Mutating a nanobody against the copper resistance protein CopC

The target is CopC, a bacterial copper-binding protein, here from a member of the Gammaproteobacteria. The binder is a nanobody of 113 residues, and both chains are numbered sequentially, with no antibody numbering scheme.

Target sequence: MKSKSFLRFPAVLATLIVSLAAYAHTPLKTSSPAADSTVAQASAIEVEFNGPVRLVRLQVMQGEVEIPTEFSMNPEPVAAYRIDAPDIPAGKITVEWAAIGADGHTLTDTFSFTVDPNAAATAGN

Starting nanobody: DVQLVESGGGLVQPGGSLRLSCAASESVSRNDIDAWYRQGPGEQRELVAVIVSEDYIYYADSVKGRFTISRDNAKNMVYLLMSNLRPEDTAVYYCNRNLFGPWGQGTQVTVSS

Predicted complex (target, then binder):
Amino acid sequence: MKSKSFLRFPAVLATLIVSLAAYAHTPLKTSSPAADSTVAQASAIEVEFNGPVRLVRLQVMQGEVEIPTEFSMNPEPVAAYRIDAPDIPAGKITVEWAAIGADGHTLTDTFSFTVDPNAAATAGN
Amino acid sequence: DVQLVESGGGLVQPGGSLRLSCAASESVSRNDIDAWYRQGPGEQRELVAVIVSEDYIYYADSVKGRFTISRDNAKNMVYLLMSNLRPEDTAVYYCNRNLFGPWGQGTQVTVSS
């Protein structure tokens, strides 16, 4: 009895419906610092969305330690936010954010970047 | 993880009032926000109100002027005072911190004539 040698569990593709919570993958168009990047220093977080949102939370973390920011809410929904954060330390930084979209749906996600003071020594040269 | 438990739902006539309560297992931190959502029969869960601080509160257009969100940090409580209730306010109501799951059991509000 010669069966196909490659497929015992074709139903495994159906387990891709292990879809993460839909709200965990909302589209942040861009950020600065960029997700998964390394920068020499950072003093602000910039985030841009695909459309106007009401950003209601932005928190900068190193591990479980909160790094102070100058986040304040904008009275109007906008697509781009700049949040000053002059005290971001070296190491891995995680940004956690939450927003309310124009349609009333809520959006949450995180991204990370690394601050390495030696990164600027290699820039351009 | 914070645990949030909703209570205070019930059956009420149109035009009536009801106060929902949300008991939190942890006090609010500086950047924490609290919210109420609702889900009507056959509908998607929708945002009702968000409290960021005493001075920064947001309401869905459908409830502005009728609902009031508040917090009592000494008691670890979040409230939703609902006034001038309408049949369309019938839903299961959920509280949430920082707009992130998971969701509790909720509390049923039924507005019927």

The site lies mostly on β-strands. It combines the target's nonpolar V56, A98, A99, I100 and L107 with G104, T106, T108, two arginines (R54 and R57) and the loop residue M73. The starting nanobody meets it with all three CDR loops and with framework residues Y37 and L47.

All structures here are predictions, and every effect on binding is judged from computed interfaces, not measured. Each step mutates the best design so far, called the parent, and is compared with it.

Step 1. With Y56K/Y58R/N98G, the modelled interface deteriorates sharply. In the parent, the CDR2 tyrosines Y56 and Y58 rest against the target's M73 and R54, while N98 in CDR3 hydrogen-bonds to the target's R57. The variant has no reliable docked position. Losing two rings and adding positive charge near an arginine could both hurt, but the three mutations cannot be judged separately.

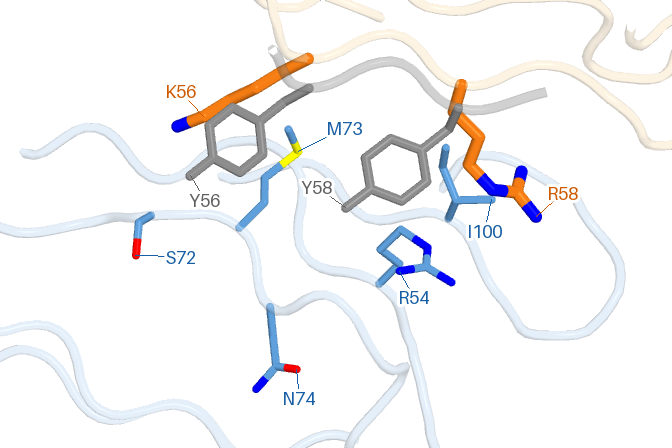
Y58R and Y56K near the target's R54, M73 and I100, with old side chains in gray, new ones in orange and target residues in blue. These views use one predicted model apiece and draw its polar contacts as dashes; the text goes by what most predictions agree on, which may be fewer bonds.

Step 2. N31I is predicted to be strongly deleterious. This CDR1 asparagine hydrogen-bonds to the target's E66 and, through a backbone bond, to its R57. With isoleucine, the complex cannot be modelled with confidence. A branched, nonpolar side chain may suit this polar spot poorly, or may disturb the local backbone.

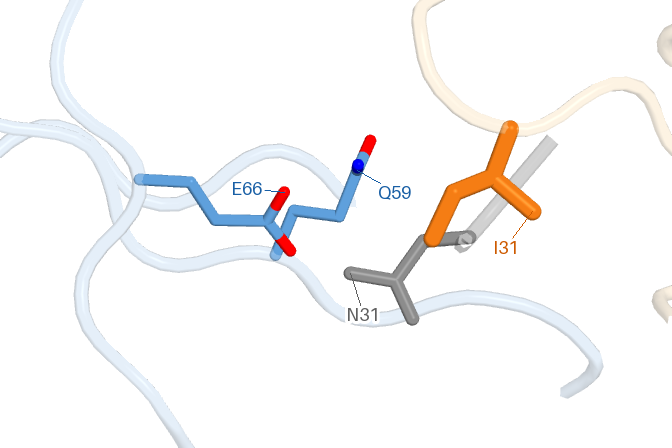
N31I with the target's Q59 and E66.

Step 3. L99G scores far below the parent. The CDR3 leucine lies against the target's A98 and T106, and no dependable binding mode is found without it. Glycine probably leaves this patch uncovered, and may also loosen the loop.

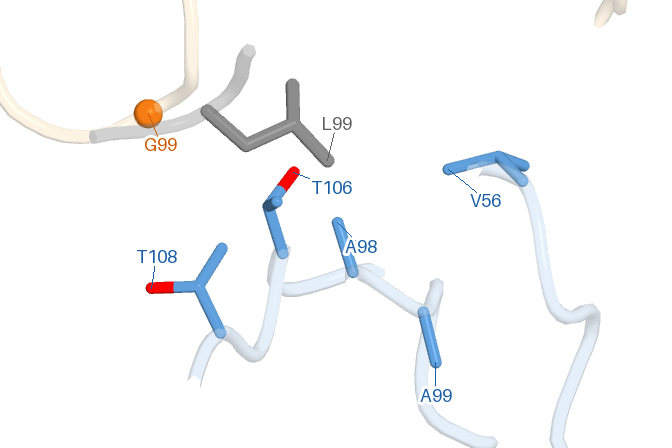
L99G beside the target's V56, A98, T106 and T108.

Step 4. Predicted binding is also greatly reduced by L99P, and the nanobody's placement becomes uncertain. Proline is nonpolar, but its ring folds back onto the backbone. It is unlikely to reach the target's A98 and T106 as leucine does, and it may bend CDR3.

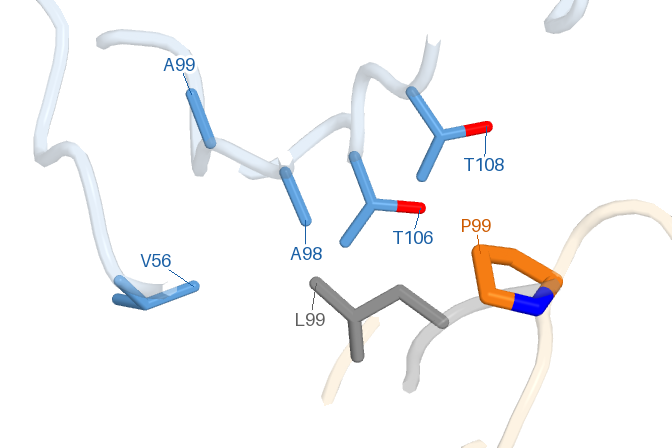
L99P, superimposed on the parent's pose, with the target's V56, A98, T106 and T108.

Step 5. Y58L scores below the parent. The CDR2 tyrosine lies against the target's R54, whereas leucine only grazes that arginine and the target's I100. A flat aromatic ring is a good partner for an arginine side chain, and a shorter aliphatic group seems to replace it only in part.

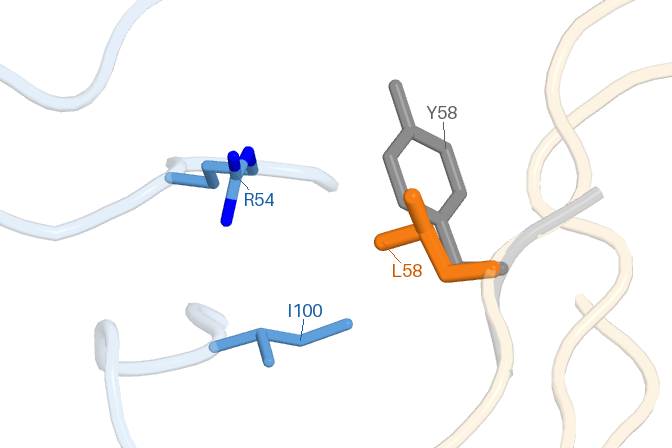
Y58L with the target's R54 and I100, the parent superimposed on the new pose.

Step 6. N31Y/I33F/L99I is predicted to be highly deleterious. The parent's N31 bonds to the target's R57 and E66, its CDR1 neighbor I33 touches the target's V56, and its L99 covers the target's A98 and T106. No trustworthy complex emerges for the variant. Two new rings might crowd CDR1, or isoleucine might have the wrong shape for position 99; this step cannot tell which.

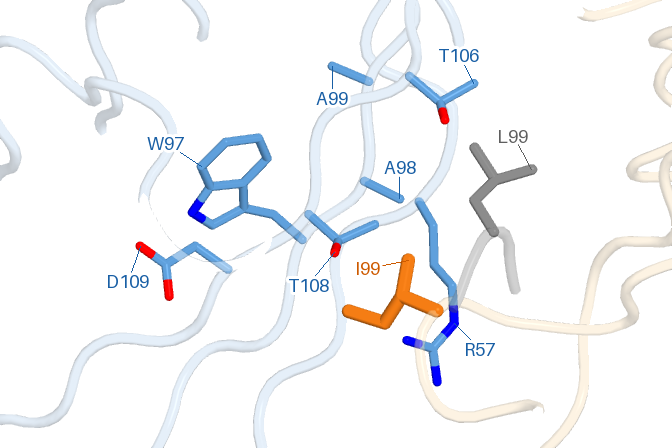
L99I, overlaid on the parent's pose, among the target's R57, A98, T106 and T108.

Step 7. Y58S makes the modelled interface deteriorate severely. Serine keeps a hydroxyl but has no ring to lay against the target's R54, and the docking is no longer well defined. Tyrosine, leucine and serine fall in that order, which suggests that position 58 needs a broad contact surface more than a hydroxyl.

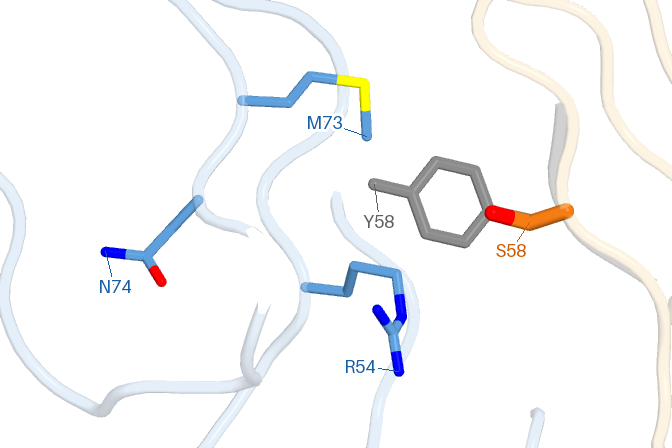
Y58S, placed on the parent's pose, near the target's R54, M73 and N74.

Step 8. R30S/D55T/N98D leaves predicted binding essentially unchanged. Nanobody positions 30 (CDR1) and 55 (CDR2) have no stable contact before or after. In CDR3, D98 turns the hydrogen bond with the target's R57 into a salt bridge. The nanobody's I33 also gains contact with that arginine, but its L99 loses the target's A98, so gains and losses may cancel. The starting design remains the parent.

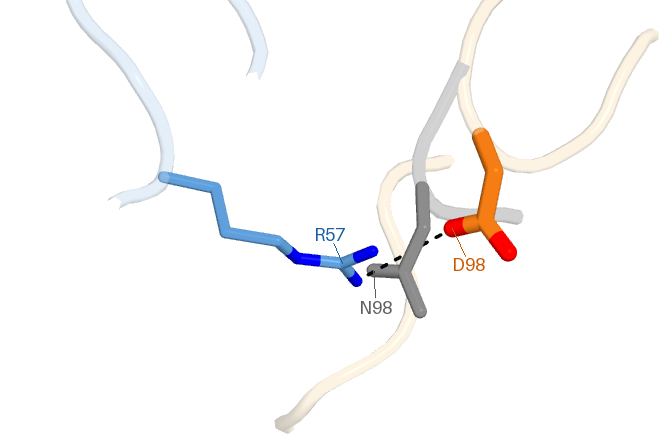
N98D and the target's R57.

Step 9. With F100R, the modelled interface improves. The CDR3 phenylalanine only brushes the target's T108, while arginine forms a salt bridge with the target's E96. The nanobody's R30 also picks up a salt bridge, with the target's E66. These pairs appear to outweigh the cost of placing a positive charge near the target's R57. F100R is carried forward.

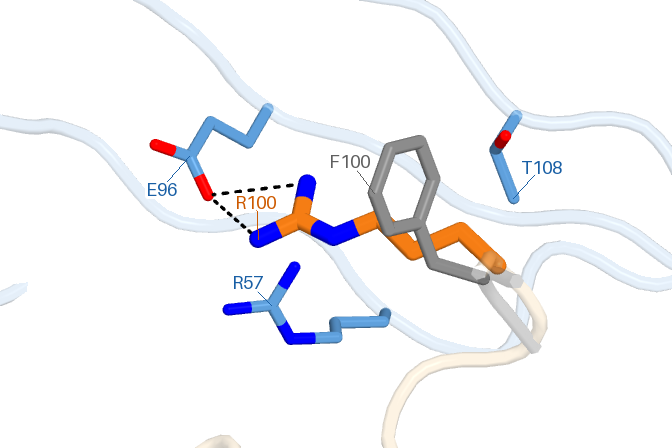
F100R with the target's R57, E96 and T108.

Step 10. D32M/V52G/L99A scores far below the new parent and yields no convincing bound structure. In the parent, D32 in CDR1 makes only slight contact with the target's R57, V52 in CDR2 sits against the target's V56 and M73, and L99 covers the target's A98 and T106. Shrinking two nonpolar contact residues is a plausible cause, in line with L99G, though no mutation is isolated here.

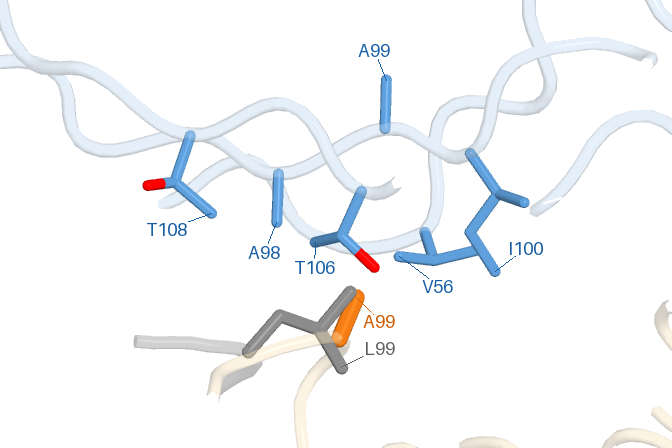
L99A facing the target's V56, A98, I100 and T106.

Step 11. N98I greatly reduces predicted binding. The asparagine in CDR3 hydrogen-bonds to the target's R57 and lies against it; with isoleucine, the nanobody finds no secure position. Since the variant carrying aspartate holds up, a likely explanation is that this arginine needs an oxygen-bearing partner, which isoleucine cannot supply.

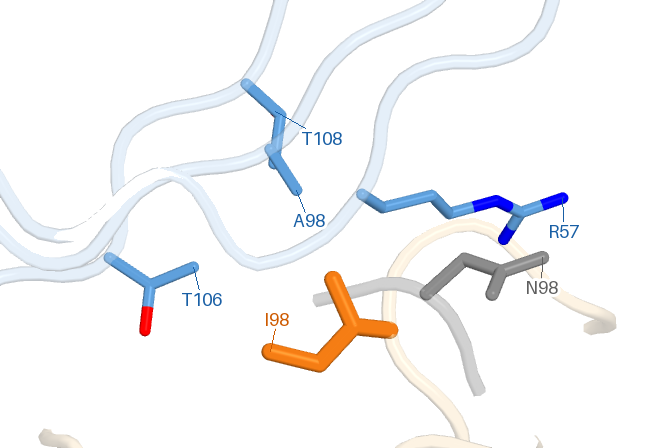
N98I near the target's R57, A98, T106 and T108.

Step 12. Under V52F/Y58D/R100K, the modelled interface deteriorates badly and the binding mode is left unresolved. The parent's V52 meets the target's V56 and M73, its Y58 meets the target's R54 and I100, and its R100 pairs with the target's E96. Aspartate could in principle pair with R54, but every variant lacking the ring at position 58 has fared worse. A bulkier residue at 52 or lysine at 100 may also contribute.

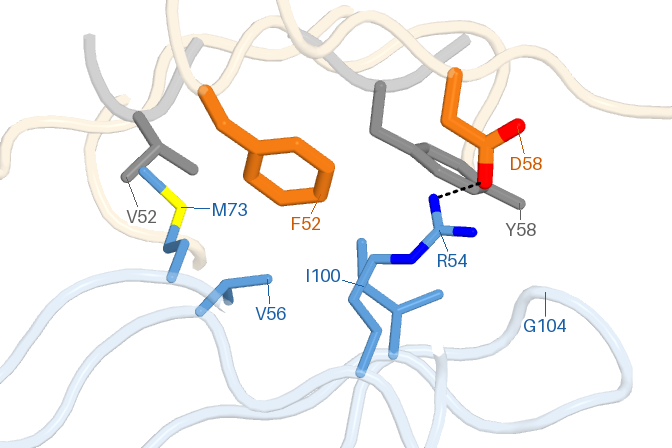
V52F and Y58D with the target's R54, V56, M73 and I100.

Step 13. N31H is predicted to be neutral. Histidine keeps both of this CDR1 position's interactions, the backbone hydrogen bond to the target's R57 and the hydrogen bond to its E66. Set beside N31I, this suggests that a polar side chain is tolerated where a branched nonpolar one is not. The parent keeps N31.

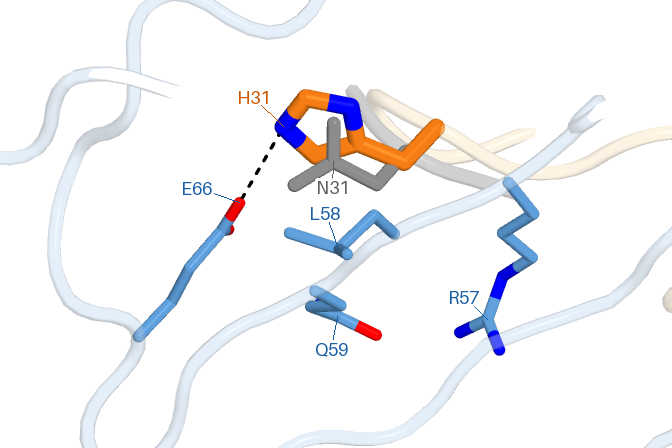
N31H alongside the target's R57, Q59 and E66.

Step 14. L99F is predicted to be beneficial. Where the CDR3 leucine reaches the target's A98 and T106, phenylalanine also reaches its V56, A99, I100 and T108. The nanobody's Y56 gains contact with the target's V56 as well. The small side chains on these strands seem to leave room for a broad ring, which would also explain why glycine and proline do poorly. L99F joins F100R in the parent.

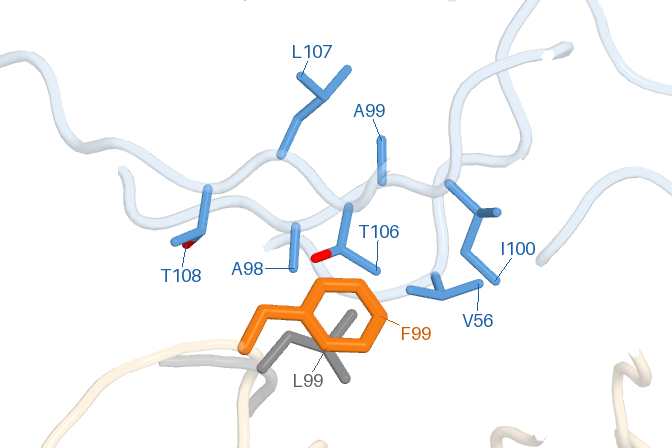
L99F among the target's V56, A98, A99, I100, T106 and T108.

Step 15. S53N scores level with the parent. The CDR2 serine has no lasting contact, and asparagine just skims the target's M73. Elsewhere the nanobody's I33 gains the target's R57 while its F99 loses the target's A99. Position 53 appears peripheral, and the mutation is not kept.

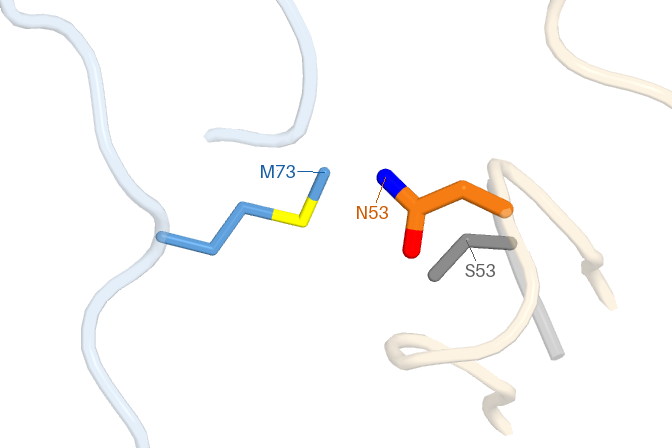
S53N and the target's M73.

Step 16. R30T/I57R/N98D improves predicted binding. In CDR3, D98 forms a salt bridge with the target's R57, where N98 in this parent only rests against it, and the nanobody's I33 gains contact with the same arginine. The nanobody's own position 57, in CDR2, has no stable contact as either residue. T30 gives up the CDR1 salt bridge to the target's E66; the nanobody's N31 loses its bond to E66 too, and its R100 no longer pairs with the target's E96. The new salt bridge is a tempting explanation, but N98D is also part of the neutral step 8 and is never tested alone. All three mutations are carried forward.

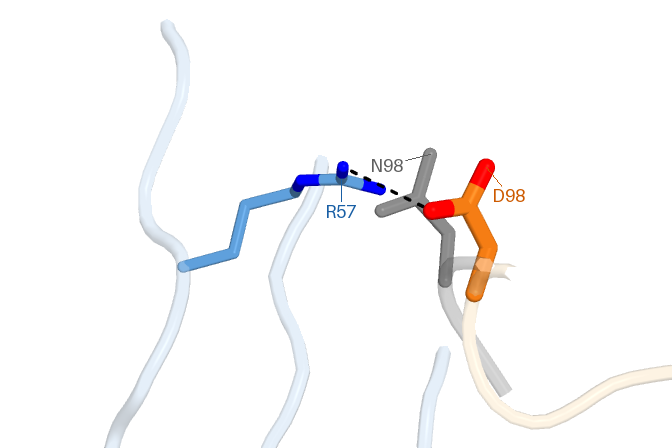
N98D with the target's R57.

Step 17. Predicted binding is about the same with D34L. Neither aspartate nor leucine at this CDR1 position holds a contact with the target, and although the neighboring I33 gains contact with the target's V56, that brings no clear benefit. The parent keeps D34.

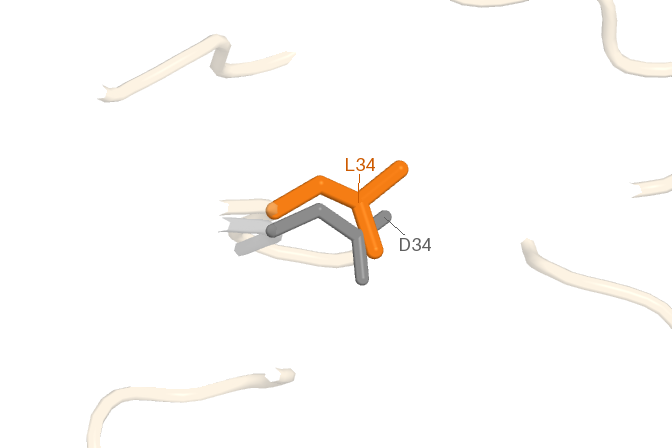
D34L, with no target residue close enough to be drawn.

The best design is the one from step 16, carrying R30T/I57R/N98D/L99F/F100R. It scores far above the starting nanobody, and its interface is predicted with confidence.

Final nanobody: DVQLVESGGGLVQPGGSLRLSCAASESVSTNDIDAWYRQGPGEQRELVAVIVSEDYRYYADSVKGRFTISRDNAKNMVYLLMSNLRPEDTAVYYCNRDFRGPWGQGTQVTVSS

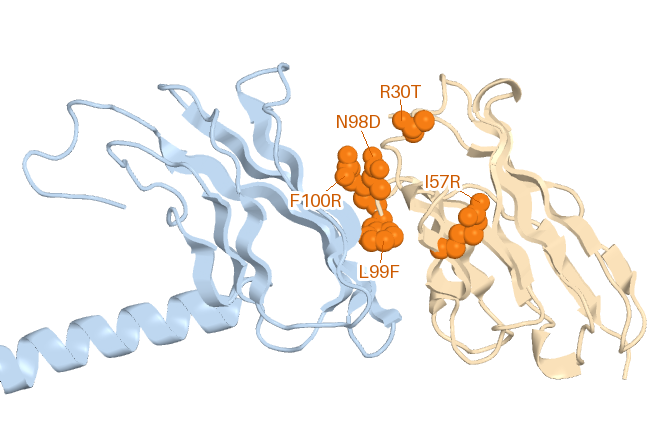
The final complex, with the target in pale blue, the nanobody in pale orange and side chains that differ from the start as orange spheres.

The predictions favor a binder that covers the nonpolar strand surface of CopC and gives each of its two arginines a suitable partner. Nanobody position 99 does best with phenylalanine, spread over the target's V56, A98, A99, I100 and T106. Position 58 favors tyrosine, against the target's R54 and I100. Position 98 favors asparagine or aspartate facing the target's R57, and position 31 accepts asparagine or histidine, with a backbone bond to that same arginine. Arginine is preferred to phenylalanine at position 100, although its salt bridge to the target's E96, like the bonds to E66, is absent from the final model.

Around these, the nanobody's V52 and Y56 cover the target's V56 and M73, and its I33 lies against the target's R57; these three are mutated only in combinations, so their individual needs are uncertain. The nanobody's Y37, L47 and V50, never mutated, meet the target's T106 and I100. Nanobody positions 34 and 53 appear tolerant. The models argue against glycine or proline at 99, against removing the ring at 58, and against isoleucine in place of the polar residues at 31 and 98.